Recognition of a helical surface on a Xenorhabdus plasmid stabilization protein

A surface that mixes hydrophobic and charged side chains poses a double problem: a partner must cover the nonpolar atoms while compensating any charges it takes out of water. The plasmid stabilization system protein of Xenorhabdus innexi presented such a site to a 94-residue minibinder. All structures and outcomes here came from computation, with none measured in an assay.

Target sequence: MTMHVIWEDKAISDRLGIFEGLYQHNPRAAEDTDEVFEDKVGLLETNPLLGVANPHSKGRVLKLKSIPFNIYYDEQGRTVRIMRILHQKRQYP

Starting binder sequence: NEELRRLIERNGRELRERINPNLPYEQLAENVQDVVVDVLLDILREGEEREEELDEDDVERFYEELEELARREFRILERWLRMVRERDRRRRRR

A model of the two together, with the target as the first chain:
């Protein structure tokens, strides 16, 4: 029932870049945003089908409501793989 | 009181400008430590210069706000450092 969460290198880079961009203007927002990422990815450990299936590629998209980001991941076997975290206005093939 | 808040905010901006996010983990950790210490000491020095102009309640509030700023900034920077460490760990495994 509990999934192994792994982060792809690009997702790590996405997460760090988002933090750095926000920190320059509002360190509290950088922290709050990253806490949301942690919390939502944590939910995928027990609820890997929480995001909607991506109609244009493999995997699922968890669309966040409190902040304007999407978490792109797939799940296979007992593994949830976090592939990208992108701003909602940004296109992802 | 408002002037002290502006002092704290200005020095917080300086802190953000002096941290180089492109450093590898160990160098970033040193950079963060040095900058935080320098900024806090600057704030304390400027606050001491203004104590003559403030009543006792404002002085106490200043030190409470400075302590809260320090705790907040340290917590946020620690999170950042953990992310950088993970990135560097992955680069070494390649």
């Amino acid at each position: 029932m509990t999934m192994h969460v792994i982060w792809e290198d690009k997702a790590i880079s996405d997460r760090l870049g988002i933090f750095e961009g926000l920190y320059q203007h509002n360190p509290r927002a950088a922290e709050d945003t990253d806490e949301v990422f942690e919390d939502k990815v944590g939910l995928l450990e027990t609820n890997p089908l929480l995001g909607v299936a991506n109609p244009h590629s493999k995997g699922r998209v968890l669309k966040l409501k409190s902040i304007p980001f999407n978490i792109y991941y797939d799940e296979q076997g007992r593994t949830v793989r976090i592939m990208r975290i992108l701003h909602q206005k940004r296109q992802y093939p | 009181n408002e002037e002290l808040r502006r002092l704290i905010e200005r020095n917080g901006r300086e802190l953000r400008e002096r941290i180089n996010p492109n450093l590898p983990y160990e160098q970033l950790a040193e950079n963060v430590q040095d900058v935080v210490v320098d900024v806090l000491l600057d704030i304390l020095r400027e606050g001491e210069e203004r104590e003559e102009e403030l009543d006792e309640d404002d002085v106490e509030r200043f030190y409470e706000e400075l302590e809260e700023l320090a705790r907040r900034e340290f917590r946020i920077l620690e999170r950042w450092l953990r992310m950088v460490r993970e990135r560097d760990r992955r680069r070494r495994r390649r």

The binder's third helix supplied most of the starting interface. Its Ile76, Leu77, Trp80, Met83 and Val84 covered a patch formed by the target's Leu16, Phe19 and Tyr23, while its arginines met nearby carboxylates. Each candidate was made from the best design so far and compared with it.

Predicted affinity following R85E turned out far lower. Binder Arg85, on the third helix, had no steady target contact, and the variant could not be placed with confidence. The contacts did not explain the cost of this charge reversal.

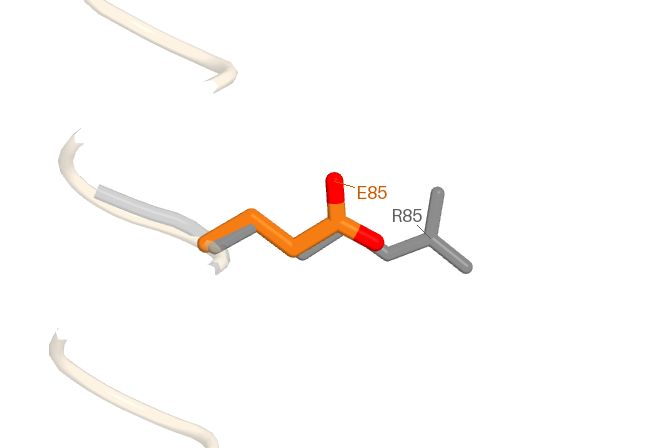
R85E overlaid on the earlier pose, with the old side chain gray and the new one orange; target residues, blue elsewhere, are too distant to appear. Each close-up shows one of several predicted models, with close polar atoms joined by dashes; the text follows the consensus of the predictions, so the two can differ.

The L77K variant was predicted to lose much of its affinity. Leu77 of the third helix had rested against target Tyr23, and with lysine no reliable pose emerged. A charged amine was probably a poor replacement for hydrocarbon beside this ring.

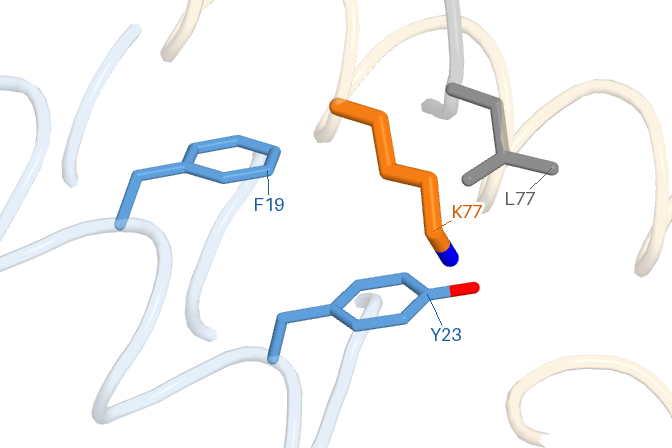
L77K overlaid on the earlier pose, beside target Phe19 and Tyr23.

Together, E73A, R75I and E86G were strongly unfavorable for modelled binding. Binder Glu73 had hydrogen-bonded to target Tyr23, Arg75 had formed a salt bridge with target Glu31, and Glu86 had grazed target Ile12. The replacements could supply neither polar interaction, and glycine tends to loosen helices, but the new pose was uncertain and no single cause was isolated.

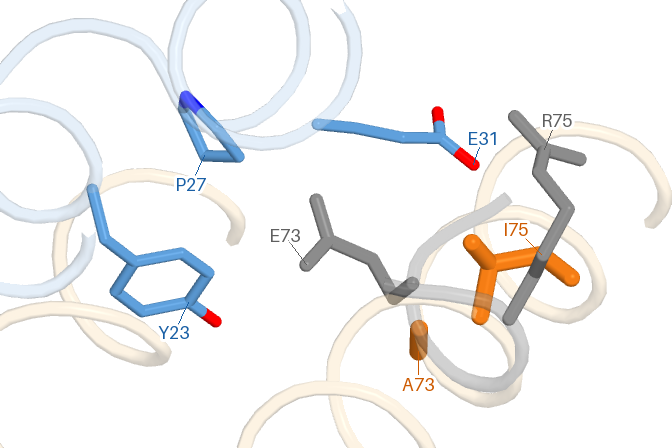
R75I and E73A on the earlier pose, with target Tyr23, Pro27 and Glu31.

Computed engagement of the target by the R16G variant waned. From the first helix, binder Arg16 had lain across target Tyr23, Gln24 and Pro27. The variant had no dependable placement, but glycine would presumably leave this edge of the site uncovered.

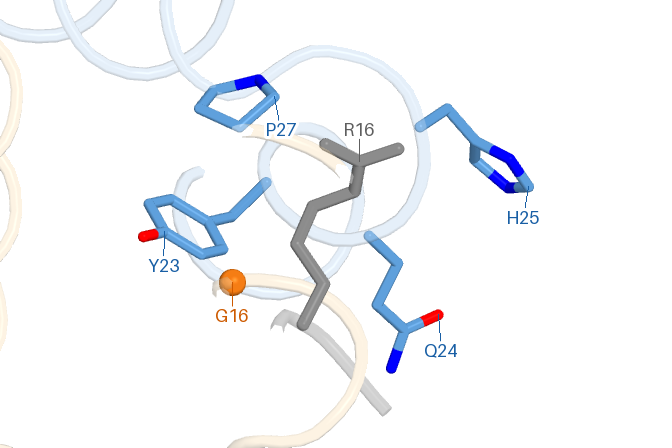
R16G near target Tyr23, Gln24, His25 and Pro27.

Expected affinity after L15S, R87V and R90F was much lower, and the binding mode was unresolved. Binder Leu15 had brushed target Tyr23, and Arg87 had leaned on target Leu16. Binder Arg90 had packed against target Trp7 and Ile12, hydrogen-bonded to the Trp7 backbone and paired with Asp9. Phenylalanine could offer bulk but neither polar bond, which may have been part of the cost.

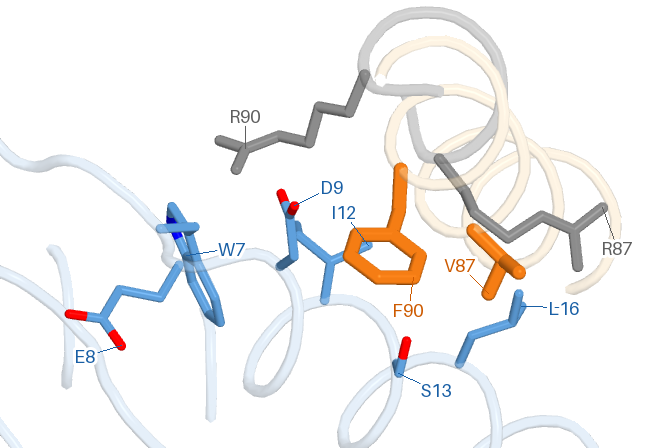
R90F and R87V on the earlier pose, near target Trp7, Asp9, Ile12 and Leu16.

The candidate carrying L15A, E73R and R79G lost a great deal of predicted affinity and had no convincing pose. The first two substitutions altered binder residues beside target Tyr23. The third removed Arg79, which had lain on target Phe19 and formed salt bridges with Asp34, Glu35 and Glu38. Leaving that acidic cluster unpaired plausibly outweighed any relief of repulsion from nearby target Arg15.

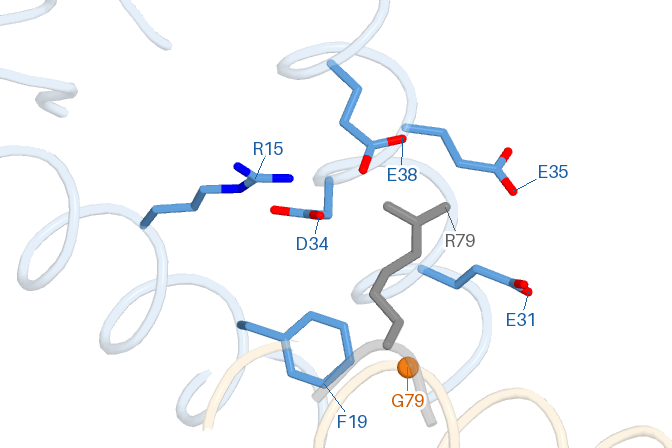
R79G on the earlier pose, facing target Arg15, Phe19, Asp34, Glu35 and Glu38.

The combination of E73V, R75Q and R79K was highly unfavorable for computed binding, and its geometry was uncertain. Valine could not hydrogen-bond to target Tyr23, nor could glutamine form a salt bridge with target Glu31. Lysine kept the charge at binder position 79 but lacked the broad guanidinium group that can span several carboxylates; its separate effect remained unknown.

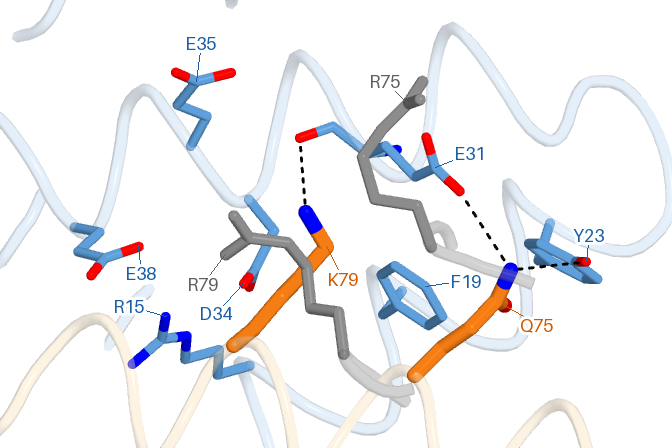
R79K and R75Q with target Phe19, Glu31, Asp34, Glu35 and Glu38.

With I19L, L77I and R79Q, modelled engagement fell sharply. Binder Ile19, in a loop, had only skimmed target Tyr23, while Leu77 had packed against it. Both positions stayed aliphatic, so the loss of positive charge opposite the target's acidic cluster seemed the likeliest cause, although no trustworthy pose was available to support this.

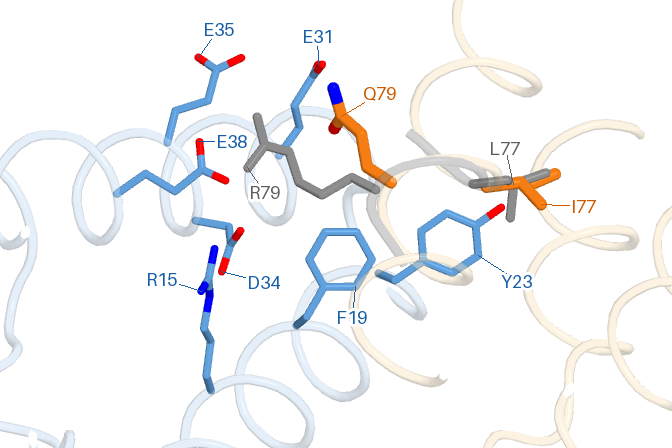
R79Q and L77I on the earlier pose, with target Phe19, Tyr23, Asp34, Glu35 and Glu38.

Predicted affinity following L15G proved far lower, and the complex was poorly defined. The marginal contact of binder Leu15 with target Tyr23 hardly accounted for so large a loss. Glycine may instead have destabilized the first helix or its packing within the binder.

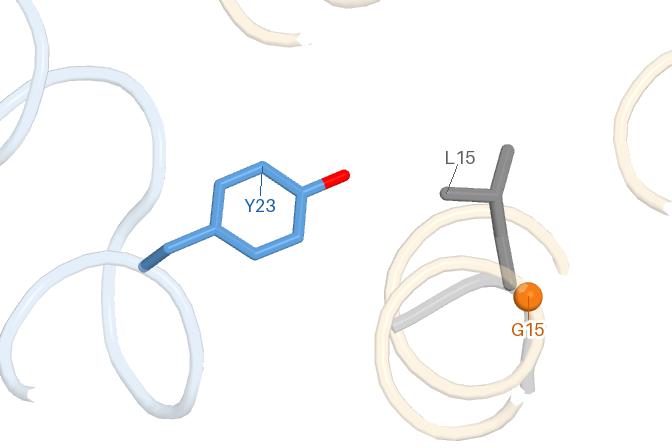
L15G on the earlier pose, beside target Tyr23.

The variant with R75Y, L77F and W80I was expected to lose affinity. Binder Trp80 had spread over target Phe19, Glu20 and Tyr23, an area that isoleucine was unlikely to cover. Tyrosine also removed the charge facing target Glu31, and phenylalanine added bulk near target Tyr23. The pose was doubtful, and these effects could not be separated.

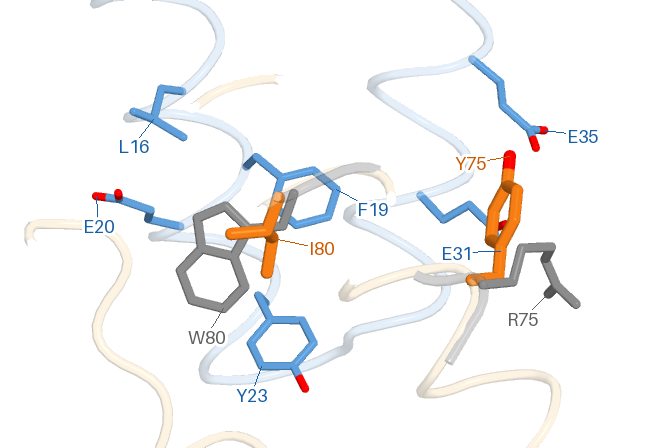
W80I and R75Y on the earlier pose, with target Phe19, Glu20, Tyr23 and Glu31.

Combining I19V, E73L and R90N was very unfavorable for predicted binding and left the placement unsettled. Valine shortened a binder loop residue near target Tyr23, and leucine could not keep the hydrogen bond to that tyrosine. Asparagine, short and neutral, was probably unable to replace arginine against target Trp7 and Asp9. The starting binder remained the best design so far.

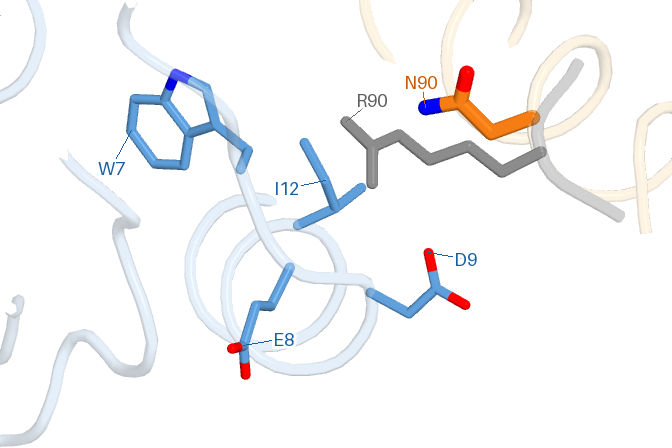
R90N on the earlier pose, near target Trp7, Glu8, Asp9 and Ile12.

Modelled engagement by the R91E variant intensified, and the substitution was carried forward. Neither residue at this position, late in the third helix, touched the target steadily, so the contacts gave no explanation. Glutamate may have eased repulsion within the binder's arginine-rich end.

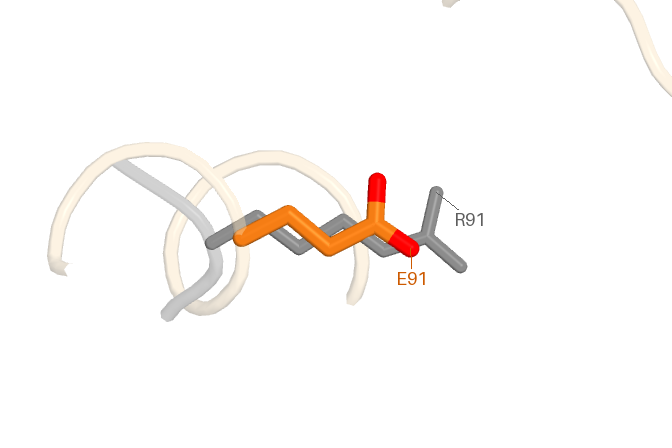
R91E, with no target residue near enough to be drawn.

Computed affinity following P21M turned out higher. In the best design so far, this binder loop proline had only grazed target Glu20, whereas methionine packed against both Glu20 and Gln24. The longer, flexible side chain apparently extended the interface, although binder Trp80 lost its packing against target Tyr23. Met21 was kept.

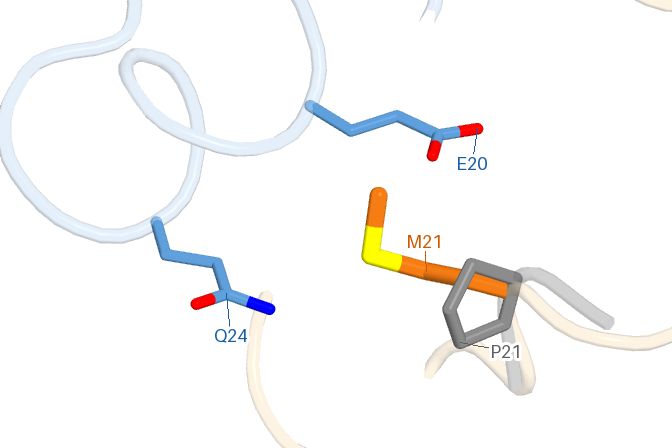
P21M beside target Glu20 and Gln24.

The R94Y variant lost predicted affinity and was set aside. The binder's terminal Arg94 had formed a salt bridge with target Asp9, which tyrosine scarcely reached. Binder Met21 gained a contact with target Tyr23, but this seemingly did not repay the lost ion pair.

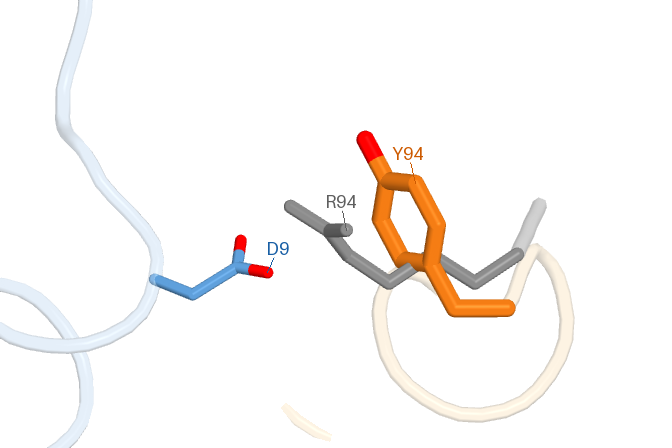
R94Y beside target Asp9.

R79E was severely unfavorable for modelled binding and yielded no credible pose. It put a negative charge where binder Arg79 had paired with target Asp34, Glu35 and Glu38, presumably turning attraction into repulsion. This single substitution agreed with the large losses in the combinations that had placed glycine, lysine or glutamine there.

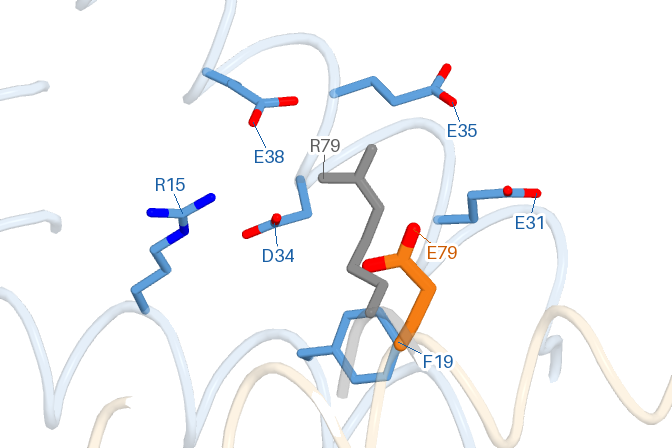
R79E on the earlier pose, facing target Arg15, Phe19, Asp34, Glu35 and Glu38.

Predicted engagement by the candidate bearing G12F and L77I strengthened, and both were retained. Binder position 12 made no steady target contact before or after. Ile77 touched target Tyr23 more lightly than leucine had, and binder Arg75 ceased to pack against target Glu31, so the contacts did not explain the gain. Replacing glycine may have steadied the first helix, but neither substitution was tested alone.

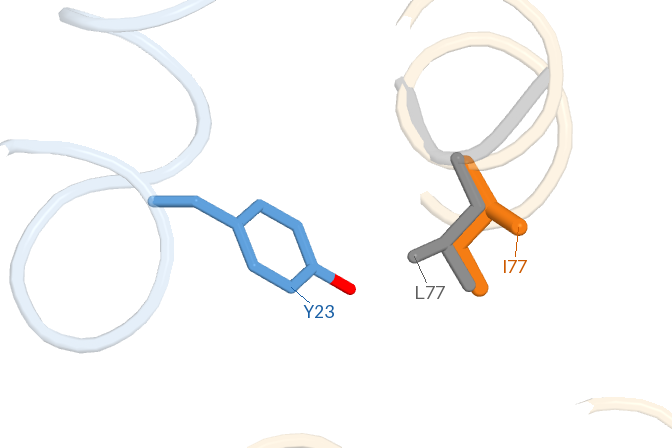
L77I beside target Tyr23.

Expected affinity after N31Q, D34E and E78R was higher, and all three were kept. Binder positions 31 and 34 lay on the second helix and 78 on the third, and none had a lasting target contact before or after. Glutamine and glutamate favor helices more than asparagine and aspartate do, so an indirect effect through the fold was possible.

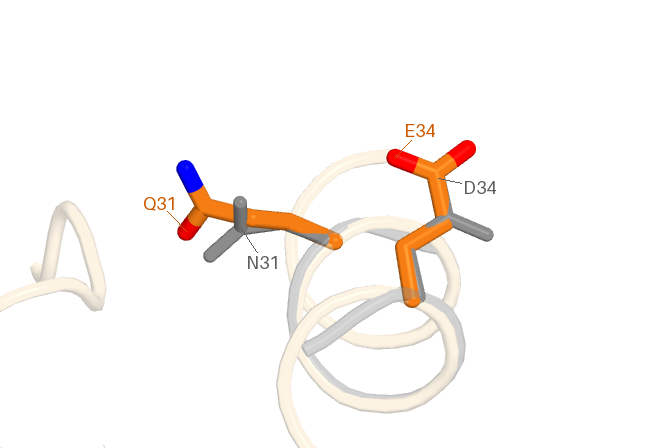
N31Q and D34E, with no target residue near enough to be drawn.

The best design overall combined G12F, P21M, N31Q, D34E, L77I, E78R and R91E. It was predicted to bind far better than the starting binder, with a confidently modelled interface.

Final binder sequence: NEELRRLIERNFRELRERINMNLPYEQLAEQVQEVVVDVLLDILREGEEREEELDEDDVERFYEELEELARREFRIIRRWLRMVRERDRRERRR

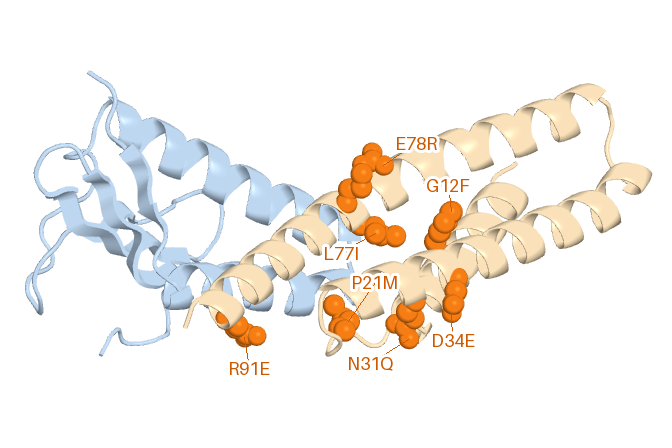
The final complex, with the target pale blue, the binder pale orange and the side chains that differ from the start shown as orange spheres.

The predictions favored a helix that laid hydrophobic side chains, here Ile76, Trp80, Met83 and Val84, over target Leu16, Phe19 and Tyr23. In the final model, binder Trp80 again packed against target Tyr23 and also hydrogen-bonded to Glu20. Around that tyrosine, the preferred binder had a hydrogen-bonding partner at 73, an aliphatic residue at 77, and long side chains at 16 and 21 that also reached target Gln24. Binder arginines matched the target's acidic rim: Arg79 met Asp34, Glu35 and Glu38, Arg75 met Glu31, and Arg90 and Arg94 met Asp9. Among these arginines, only 79 and 94 were tested singly.

The predictions disfavored an acid at binder position 79 or 85, lysine at 77, tyrosine at 94, and glycine at 15 or 16. They favored keeping the hydrophobic center and its surrounding salt bridges, adding packing at the edge, and varying positions away from the interface case by case.